Mutations in a minibinder designed against ApaG

The target is the Co2+/Mg2+ efflux protein ApaG from Deinococcales, possibly a single domain of it: MPEDFEITVHTQYLPERSSENHFVFVYFIRIENRGQETAQLLERHWLINDGEGRSMEVHGAGVVGEQPRFAPGGVFEYNSSVAVNSTPGVMRGTYTFALEGGERFEVLIPPFALRLPENLRELN

The starting design is a 63-residue minibinder: EPNFTIEAVSEEEAERKLRRLIRENRGRRLRVSFYERNPETGESKPVEEVVFEADGDVPDIFV

Folding the sequences together gives this model.
């Protein structure tokens, strides 16, 4: 059930992959099933907003080419990258899981910022 | 918003097709459904759907 899943996100700016008006971040996600029911991650849905209000939506199967199955206490960690043309941006979304009996539910991913490190932010 | 389908055997082919689609549809908000085709079997499966503004470079679609 949705309340049984803990989702933690950490981000890092990648200056070596970035350029003017093209800001690349890596995000690291940890997903833990703290419940007593086995569930399989089937789909992801992302909403990505840049610093100028433009939006991108992504809906796809699994994460990083996998649909991991979470037994009670199970953990899955992955990372991926994202780019925006203006900062700060925000990512938010959901994962869709299925129980062994076929019931589906969504788990909210905590919104996280796509923000330059303080030493690189324009202060003017 | 206009809806398009891209079928490809690789990310590189998908990106090339997407770049062409963006060039042909500048200024519009596009919905693009991506399918991966297995060249050995000919089978095609859905991978993702992306919605974005066609007003710049190719977006990073593999988030």
């Amino acid at each position: 059930m949705p309340e049984d899943f803990e989702i933690t996100v950490h981000t890092q700016y990648l200056p070596e992959r970035s350029s003017e008006n093209h800001f690349v971040f890596v995000y690291f996600i940890r997903i833990e099933n703290r419940g007593q029911e086995t569930a399989q991650l089937l789909e992801r849905h992302w909403l990505i907003n840049d610093g100028e209000g433009r939006s991108m939506e992504v809906h796809g199967a699994g994460v990083v080419g996998e649909q991991p199955r979470f037994a009670p206490g199970g953990v899955f960690e992955y990372n991926s990258s994202v780019a925006v043309n203006s900062t700060p941006g925000v990512m938010r979304g959901t994962y869709t899981f299925a129980l062994e009996g076929g019931e589906r539910f969504e788990v909210l991913i905590p919104p996280f910022a796509l923000r330059l490190p303080e030493n690189l932010r324009e202060l003017n | 918003e206009p809806n398009f389908t891209i079928e490809a055997v690789s990310e590189e082919e998908a990106e090339r097709k997407l770049r062409r689609l963006i060039r042909e549809n500048r200024g519009r908000r596009l919905r693009v459904s991506f399918y991966e085709r297995n060249p050995e079997t000919g089978e095609s499966k859905p991978v993702e759907e992306v919605v974005f503004e066609a007003d710049g470079d190719v977006p990073d679609i593999f988030v």

The site lies mostly on the target's strands, taking in Y27, R44, W46, I48, R54 through A61, S80 through A83 and M91, along with loop residue N85. The binder's third strand pairs with the target backbone at E57, H59 and A61. All structures are computed, and each binding change is a model's assessment of the interface, not a measurement.

The first variant changes the binder's E to P at position 48 and I to A at position 61. E48, in the third strand, forms a salt bridge with target R44, while loop residue I61 grazes M56. Computed binding drops sharply, and the model cannot place the binder reliably. Proline lacks an amide hydrogen and may distort the pairing strand, although the alanine could also contribute.

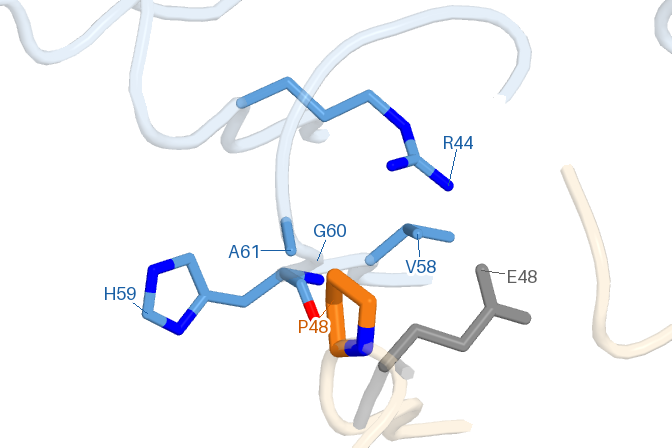
E to P at binder position 48, laid onto the earlier pose near R44 and V58 through A61, with the old side chain gray, the new one orange and target residues blue. Each close-up shows one of several predicted models, with close polar atoms joined by dashes; the text goes by what most predictions agree on, which may be fewer bonds.

Next come E to L at position 48, replacing the partner of target R44, and D to S at loop position 57, which has no stable contact. The variant is predicted to bind more tightly and becomes the working design. L48 rests against target V58 and S57 brushes N85, while binder V47 loses its backbone bond to A61. Nonpolar contact may be worth more here than an exposed salt bridge.

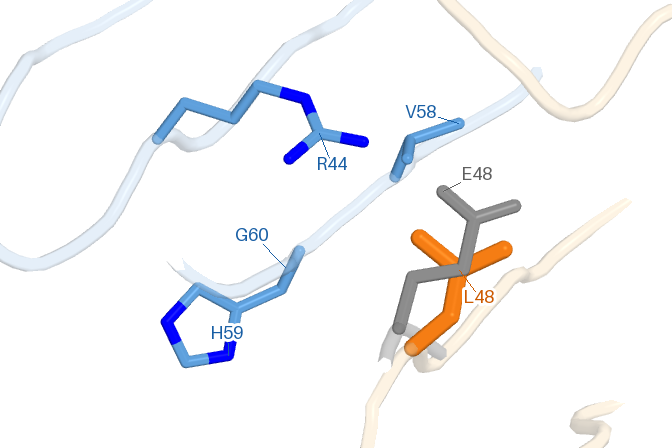
E to L at position 48, with target R44, V58, H59 and G60.

Another variant makes V to K at positions 50 and 63. Binder V50 lies against target M56 and V58; the terminal V63 nestles among W46, I48, V58 and V82, its backbone hydrogen-bonded to R44. The result is a large predicted loss, with no dependable binding mode. These greasy surfaces probably cannot accommodate charge.

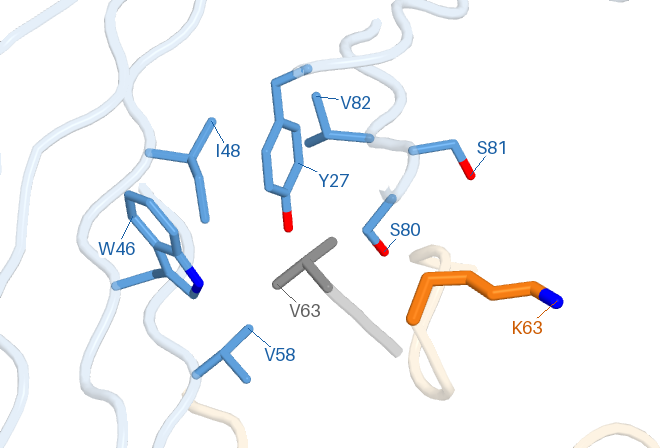
V to K at position 63, with target W46, I48, V58 and V82.

S to H at position 33 is paired with E to D at position 53. Binder S33, in the second strand, makes no lasting target contact, and E53 skims target S55. Computed binding goes up, and both mutations are kept. H33 remains uninvolved and D53 only brushes R54 and S55, so the contacts leave the gain unexplained.

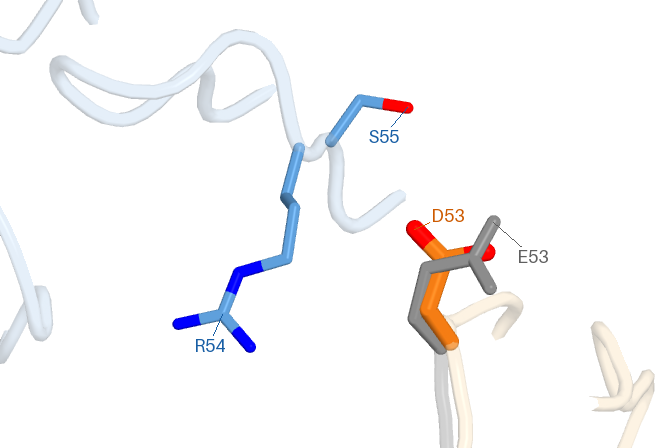
E to D at position 53, with target R54 and S55.

Two third-strand mutations follow, E to R at position 49 and F to Y at position 52. Binder E49 pairs with the backbone of target H59, and F52 leans on M56. The combination is predicted to be very harmful. Both contacts persist, R49 adds side-chain contact with H59, and hydrogen bonds appear to S55 and N85. The charge reversal or the added hydroxyl may be costly, but the contacts do not show why.

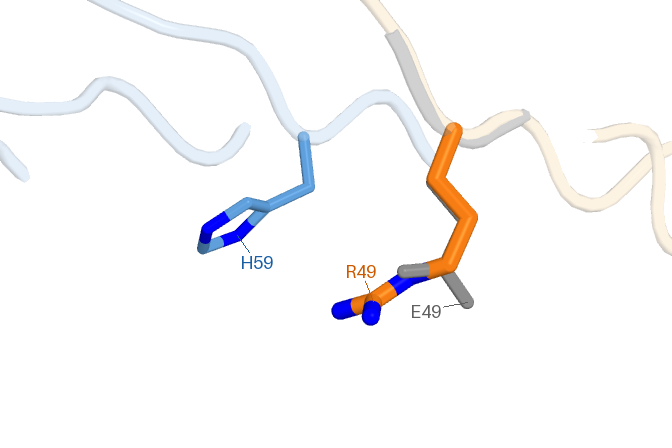
E to R at position 49, with target H59.

The next variant has S to A at position 57, near target N85, and V to T at position 63, in the nonpolar patch. It is predicted to bind much more weakly. A57 still grazes N85, but T63 moves to target S80, abandoning the patch and the R44 bond. Threonine resembles valine in shape, so its polarity is a likely problem.

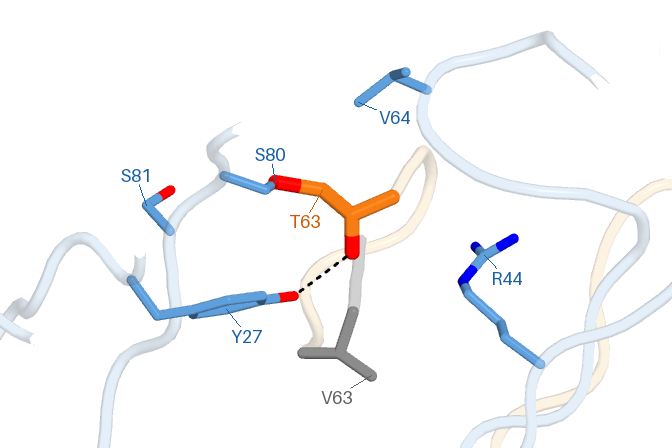
V to T at position 63, with the old binder laid onto the new pose near target Y27, R44, S80 and S81.

L to E at position 48 accompanies V to T at position 51. Binder L48 touches target V58, and V51 meets E57 through both backbone and side chain. Computed binding falls steeply. The R44 salt bridge returns, but T51 retains only the backbone bond, and binder V63 loses V58 and V82. The bridge seems unable to offset the lost packing.

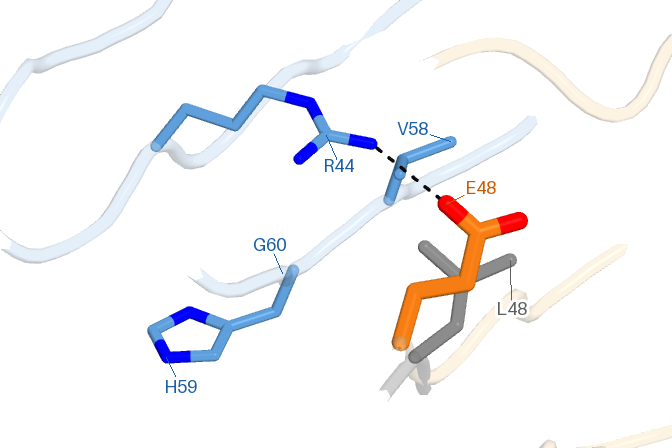
L to E at position 48, with target R44, V58, H59 and G60.

V to I at position 51, opposite target E57, is combined with D to H at loop position 60, which lightly touches M56 and S81 through A83. The pair is predicted to be harmless but no improvement, and is not kept. I51 preserves the E57 contacts, H60 hydrogen-bonds to S81 and lies along S81 through A83, and binder V63 reaches M91. Extra contacts evidently need not improve the prediction.

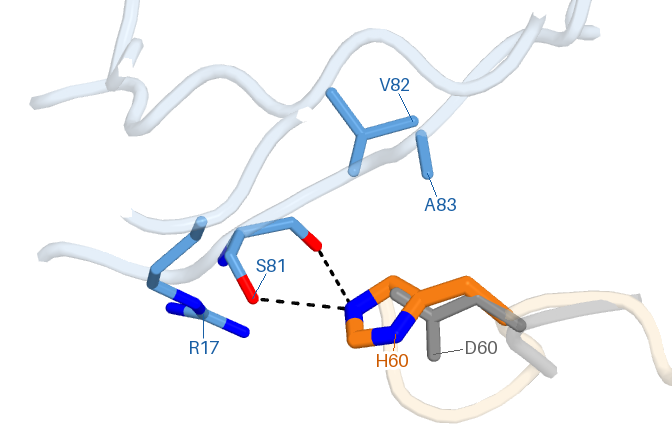
D to H at position 60, with target R17, S81, V82 and A83.

The following variant makes E to R at position 11, a helix residue with no regular target contact, and D to S at position 60, loosely beside target A83. This gives a predicted gain and a new working design. R11 stays uninvolved, while S60 sits against A83 and hydrogen-bonds to its backbone. Binder S57 gains a bond to N85, though V51 loses side-chain contact with E57. A small hydroxyl may seat the loop better, but the change in overall charge could also matter.

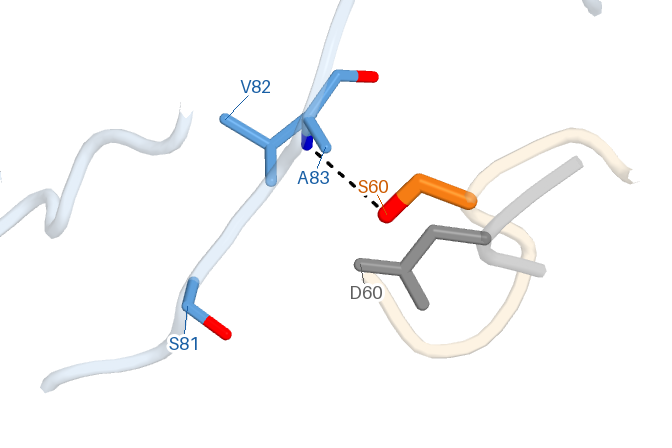
D to S at position 60, with target S81, V82 and A83.

V to T at position 51, paired with target E57, now joins V to A at position 63, in the W46 patch. Computed binding goes down markedly. T51 keeps its backbone bond, but A63 leaves the patch. Binder S57 trades N85 for target D50 and M56, S60 loses its A83 bond, and V50 loses M56. Alanine is probably too small to anchor the tail.

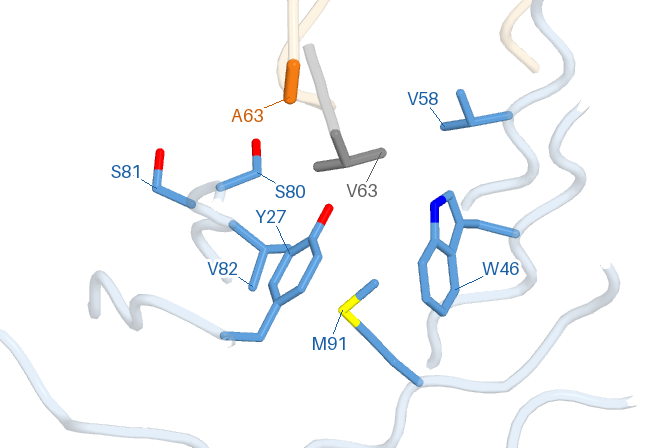
V to A at position 63, with target W46, V58, V82 and M91.

R to K at position 29 comes with F to Y at position 52. Binder R29, in the second strand, hydrogen-bonds to the backbone and side chain of target S55, and F52 covers M56. A large loss is predicted. Y52 still meets M56, but K29 lets go of S55, which bonds to binder D53 instead, and the S60 bond to A83 disappears. Lysine may lack arginine's reach and bonding geometry, although tyrosine is again a suspect.

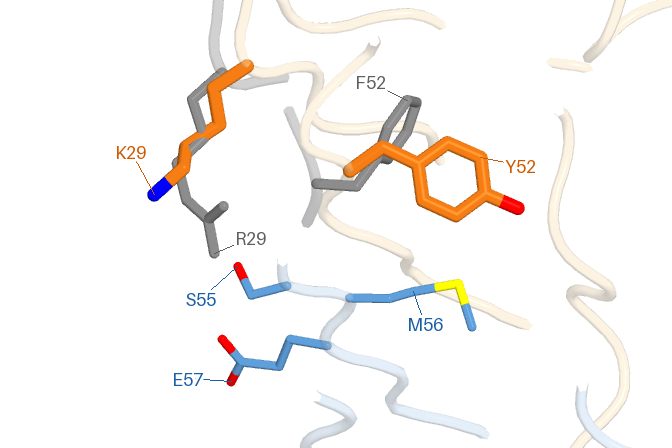
F to Y at position 52 and R to K at position 29, with target S55, M56 and E57.

Next are F to S at position 52, against target M56, and I to D at position 61, loosely near M56 and V58. The variant is predicted to bind far more weakly. S52 still touches M56, and D61 hydrogen-bonds to Y27, W46 and S80 and forms a salt bridge with R44. However, binder V50 loses V58, and the loop bonds to N85 and A83 vanish. The new polar network probably displaces the loop from a better position.

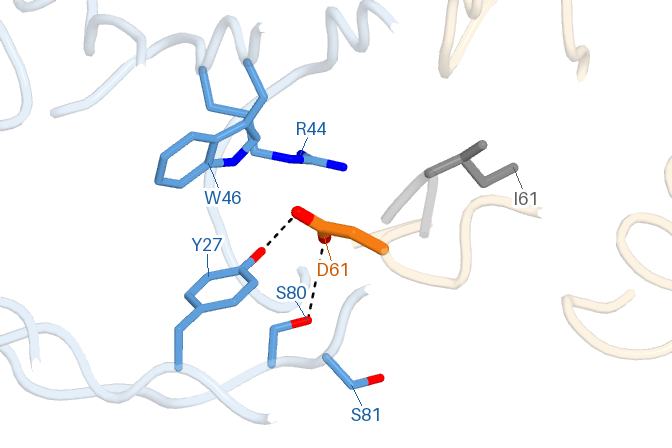
I to D at position 61, with the old binder laid onto the new pose near target Y27, R44, W46 and S80.

F to N at position 52, over target M56, is tested with S to R at position 57, the hydrogen-bond partner of N85. The pair is predicted to be strongly harmful. N52 stays against M56, while R57 lies along N85 and bonds instead to the backbone of N21. Asparagine is probably a poor cover for methionine, and arginine may be too long for the original bond.

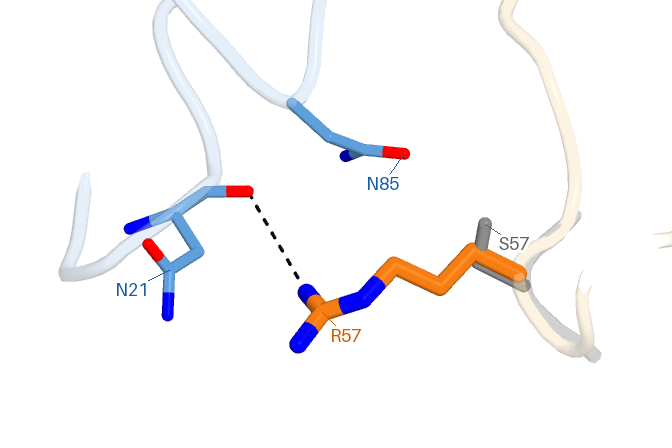
S to R at position 57, with target N21 and N85.

Another variant carries V to I at position 50, against target M56 and V58, and V to H at position 51, paired with E57. Computed binding goes down substantially. Those contacts survive, while binder S60 loses packing with A83 and D55 gains a bond to N85. Added bulk may shift the strand, but the contacts offer little explanation.

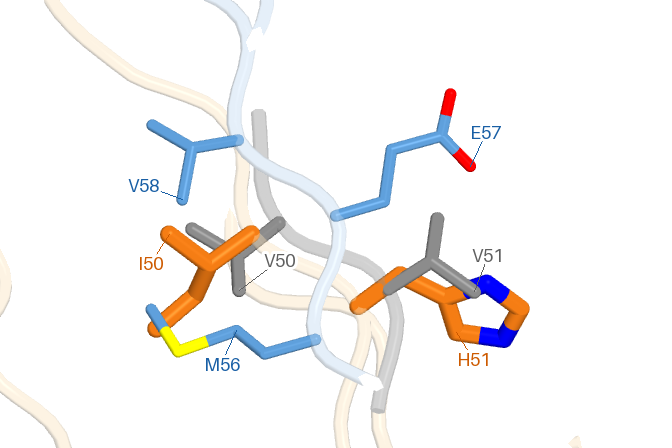
V to I at position 50 and V to H at position 51, with target M56, E57 and V58.

L to I at position 48 is combined with P to M at position 59. Binder L48 now only skims target R44 and V58 through G60, while loop residue P59 presses on M56. The predicted loss is large, and no convincing complex emerges. Proline's rigidity may hold the loop in shape, though isoleucine's branching could also interfere.

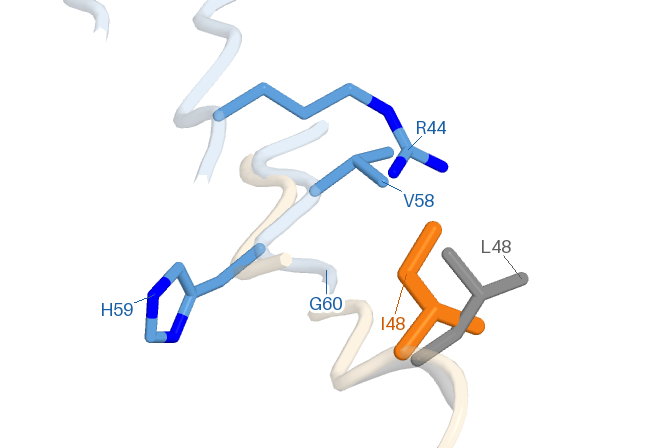
L to I at position 48, laid onto the earlier pose near target R44, V58, H59 and G60.

Then come L to D at position 48, near target R44, and E to I at position 49, paired with H59. The variant is predicted to bind more weakly. D48 forms a salt bridge with R44 and I49 keeps the pairing, but binder V63 exchanges W46 and I48 for Y27, and S60 loses packing with A83. An acid at 48 may compete with the tail for R44.

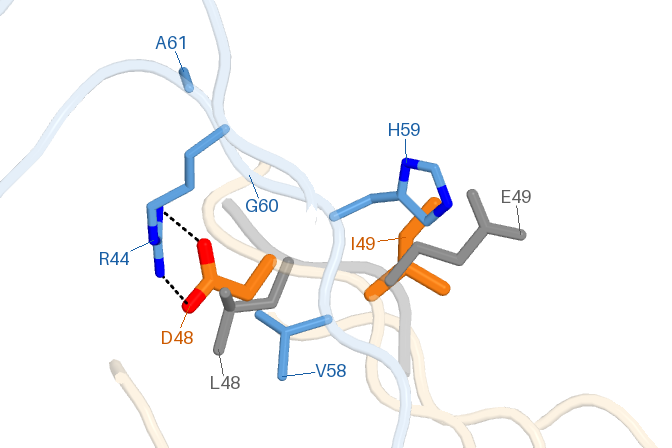
L to D at position 48 and E to I at position 49, with target R44 and V58 through A61.

V to Y at position 50, on target M56 and V58, accompanies D to N at loop position 55, which forms a salt bridge with R54. Computed binding drops heavily. Y50 keeps only V58, N55 loses the bridge, and the loop releases N85 and A83, despite added contacts at E57 and S80. Both crowding by the ring and the missing charge are plausible causes.

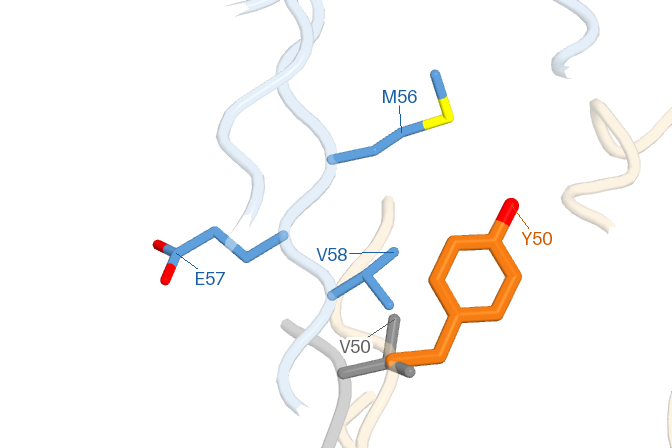
V to Y at position 50, with target M56, E57 and V58.

V to T at position 51, paired with target E57, is also tried with V to I at position 63, in the nonpolar patch. This is predicted to be harmful. Both residues retain their predecessors' contacts, so the cause is unclear. Every variant containing T51 shows a predicted loss, but none isolates it.

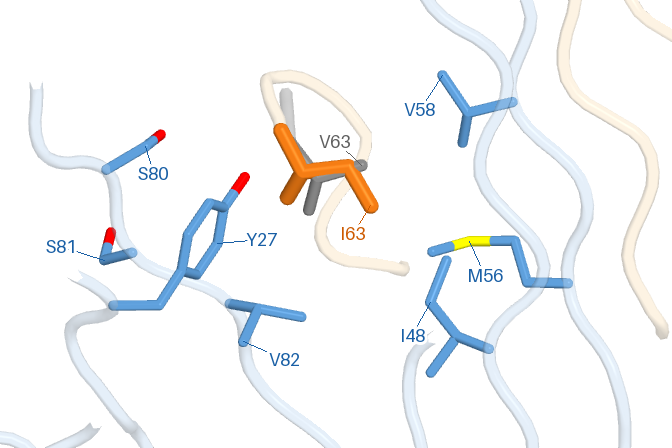
V to I at position 63, with target Y27, I48, V58 and V82.

The best design overall carries R11, H33, L48, D53, S57 and S60, and is predicted, with a confident interface, to bind much more tightly than the start: EPNFTIEAVSREEAERKLRRLIRENRGRRLRVHFYERNPETGESKPVLEVVFDADGSVPSIFV

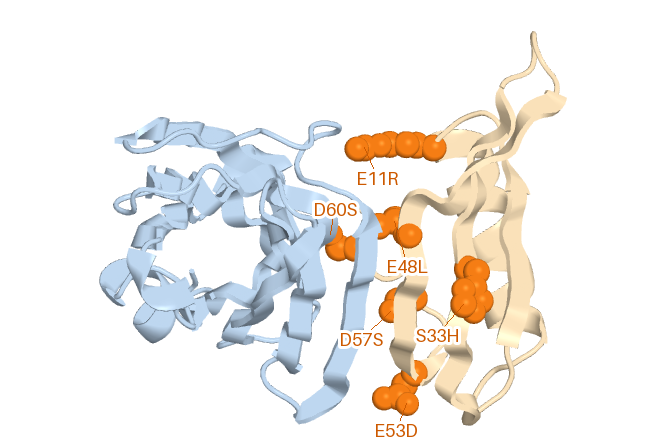
The final complex, with the target pale blue, the binder pale orange and side chains that differ from the start as orange spheres.

For this target, the predictions favor a strand that pairs with E57 and H59 through binder positions 51 and 49, with nonpolar residues covering M56 and V58: valine at 50, phenylalanine at 52 and proline at 59. They favor valine at 63 for the patch formed by target W46, I48, V58 and V82, and leucine over an acid at 48. Around this core, the preferred polar contacts are binder R29 to target S55, D55 to R54, and small serines at 57 and 60 to N85 and A83. Because mutations come in pairs, each individual preference is an inference. The predictions discourage proline in the pairing strand, polar or undersized residues at 63, polar replacements at 50 and 52, and new polar bonds gained at the expense of nonpolar packing.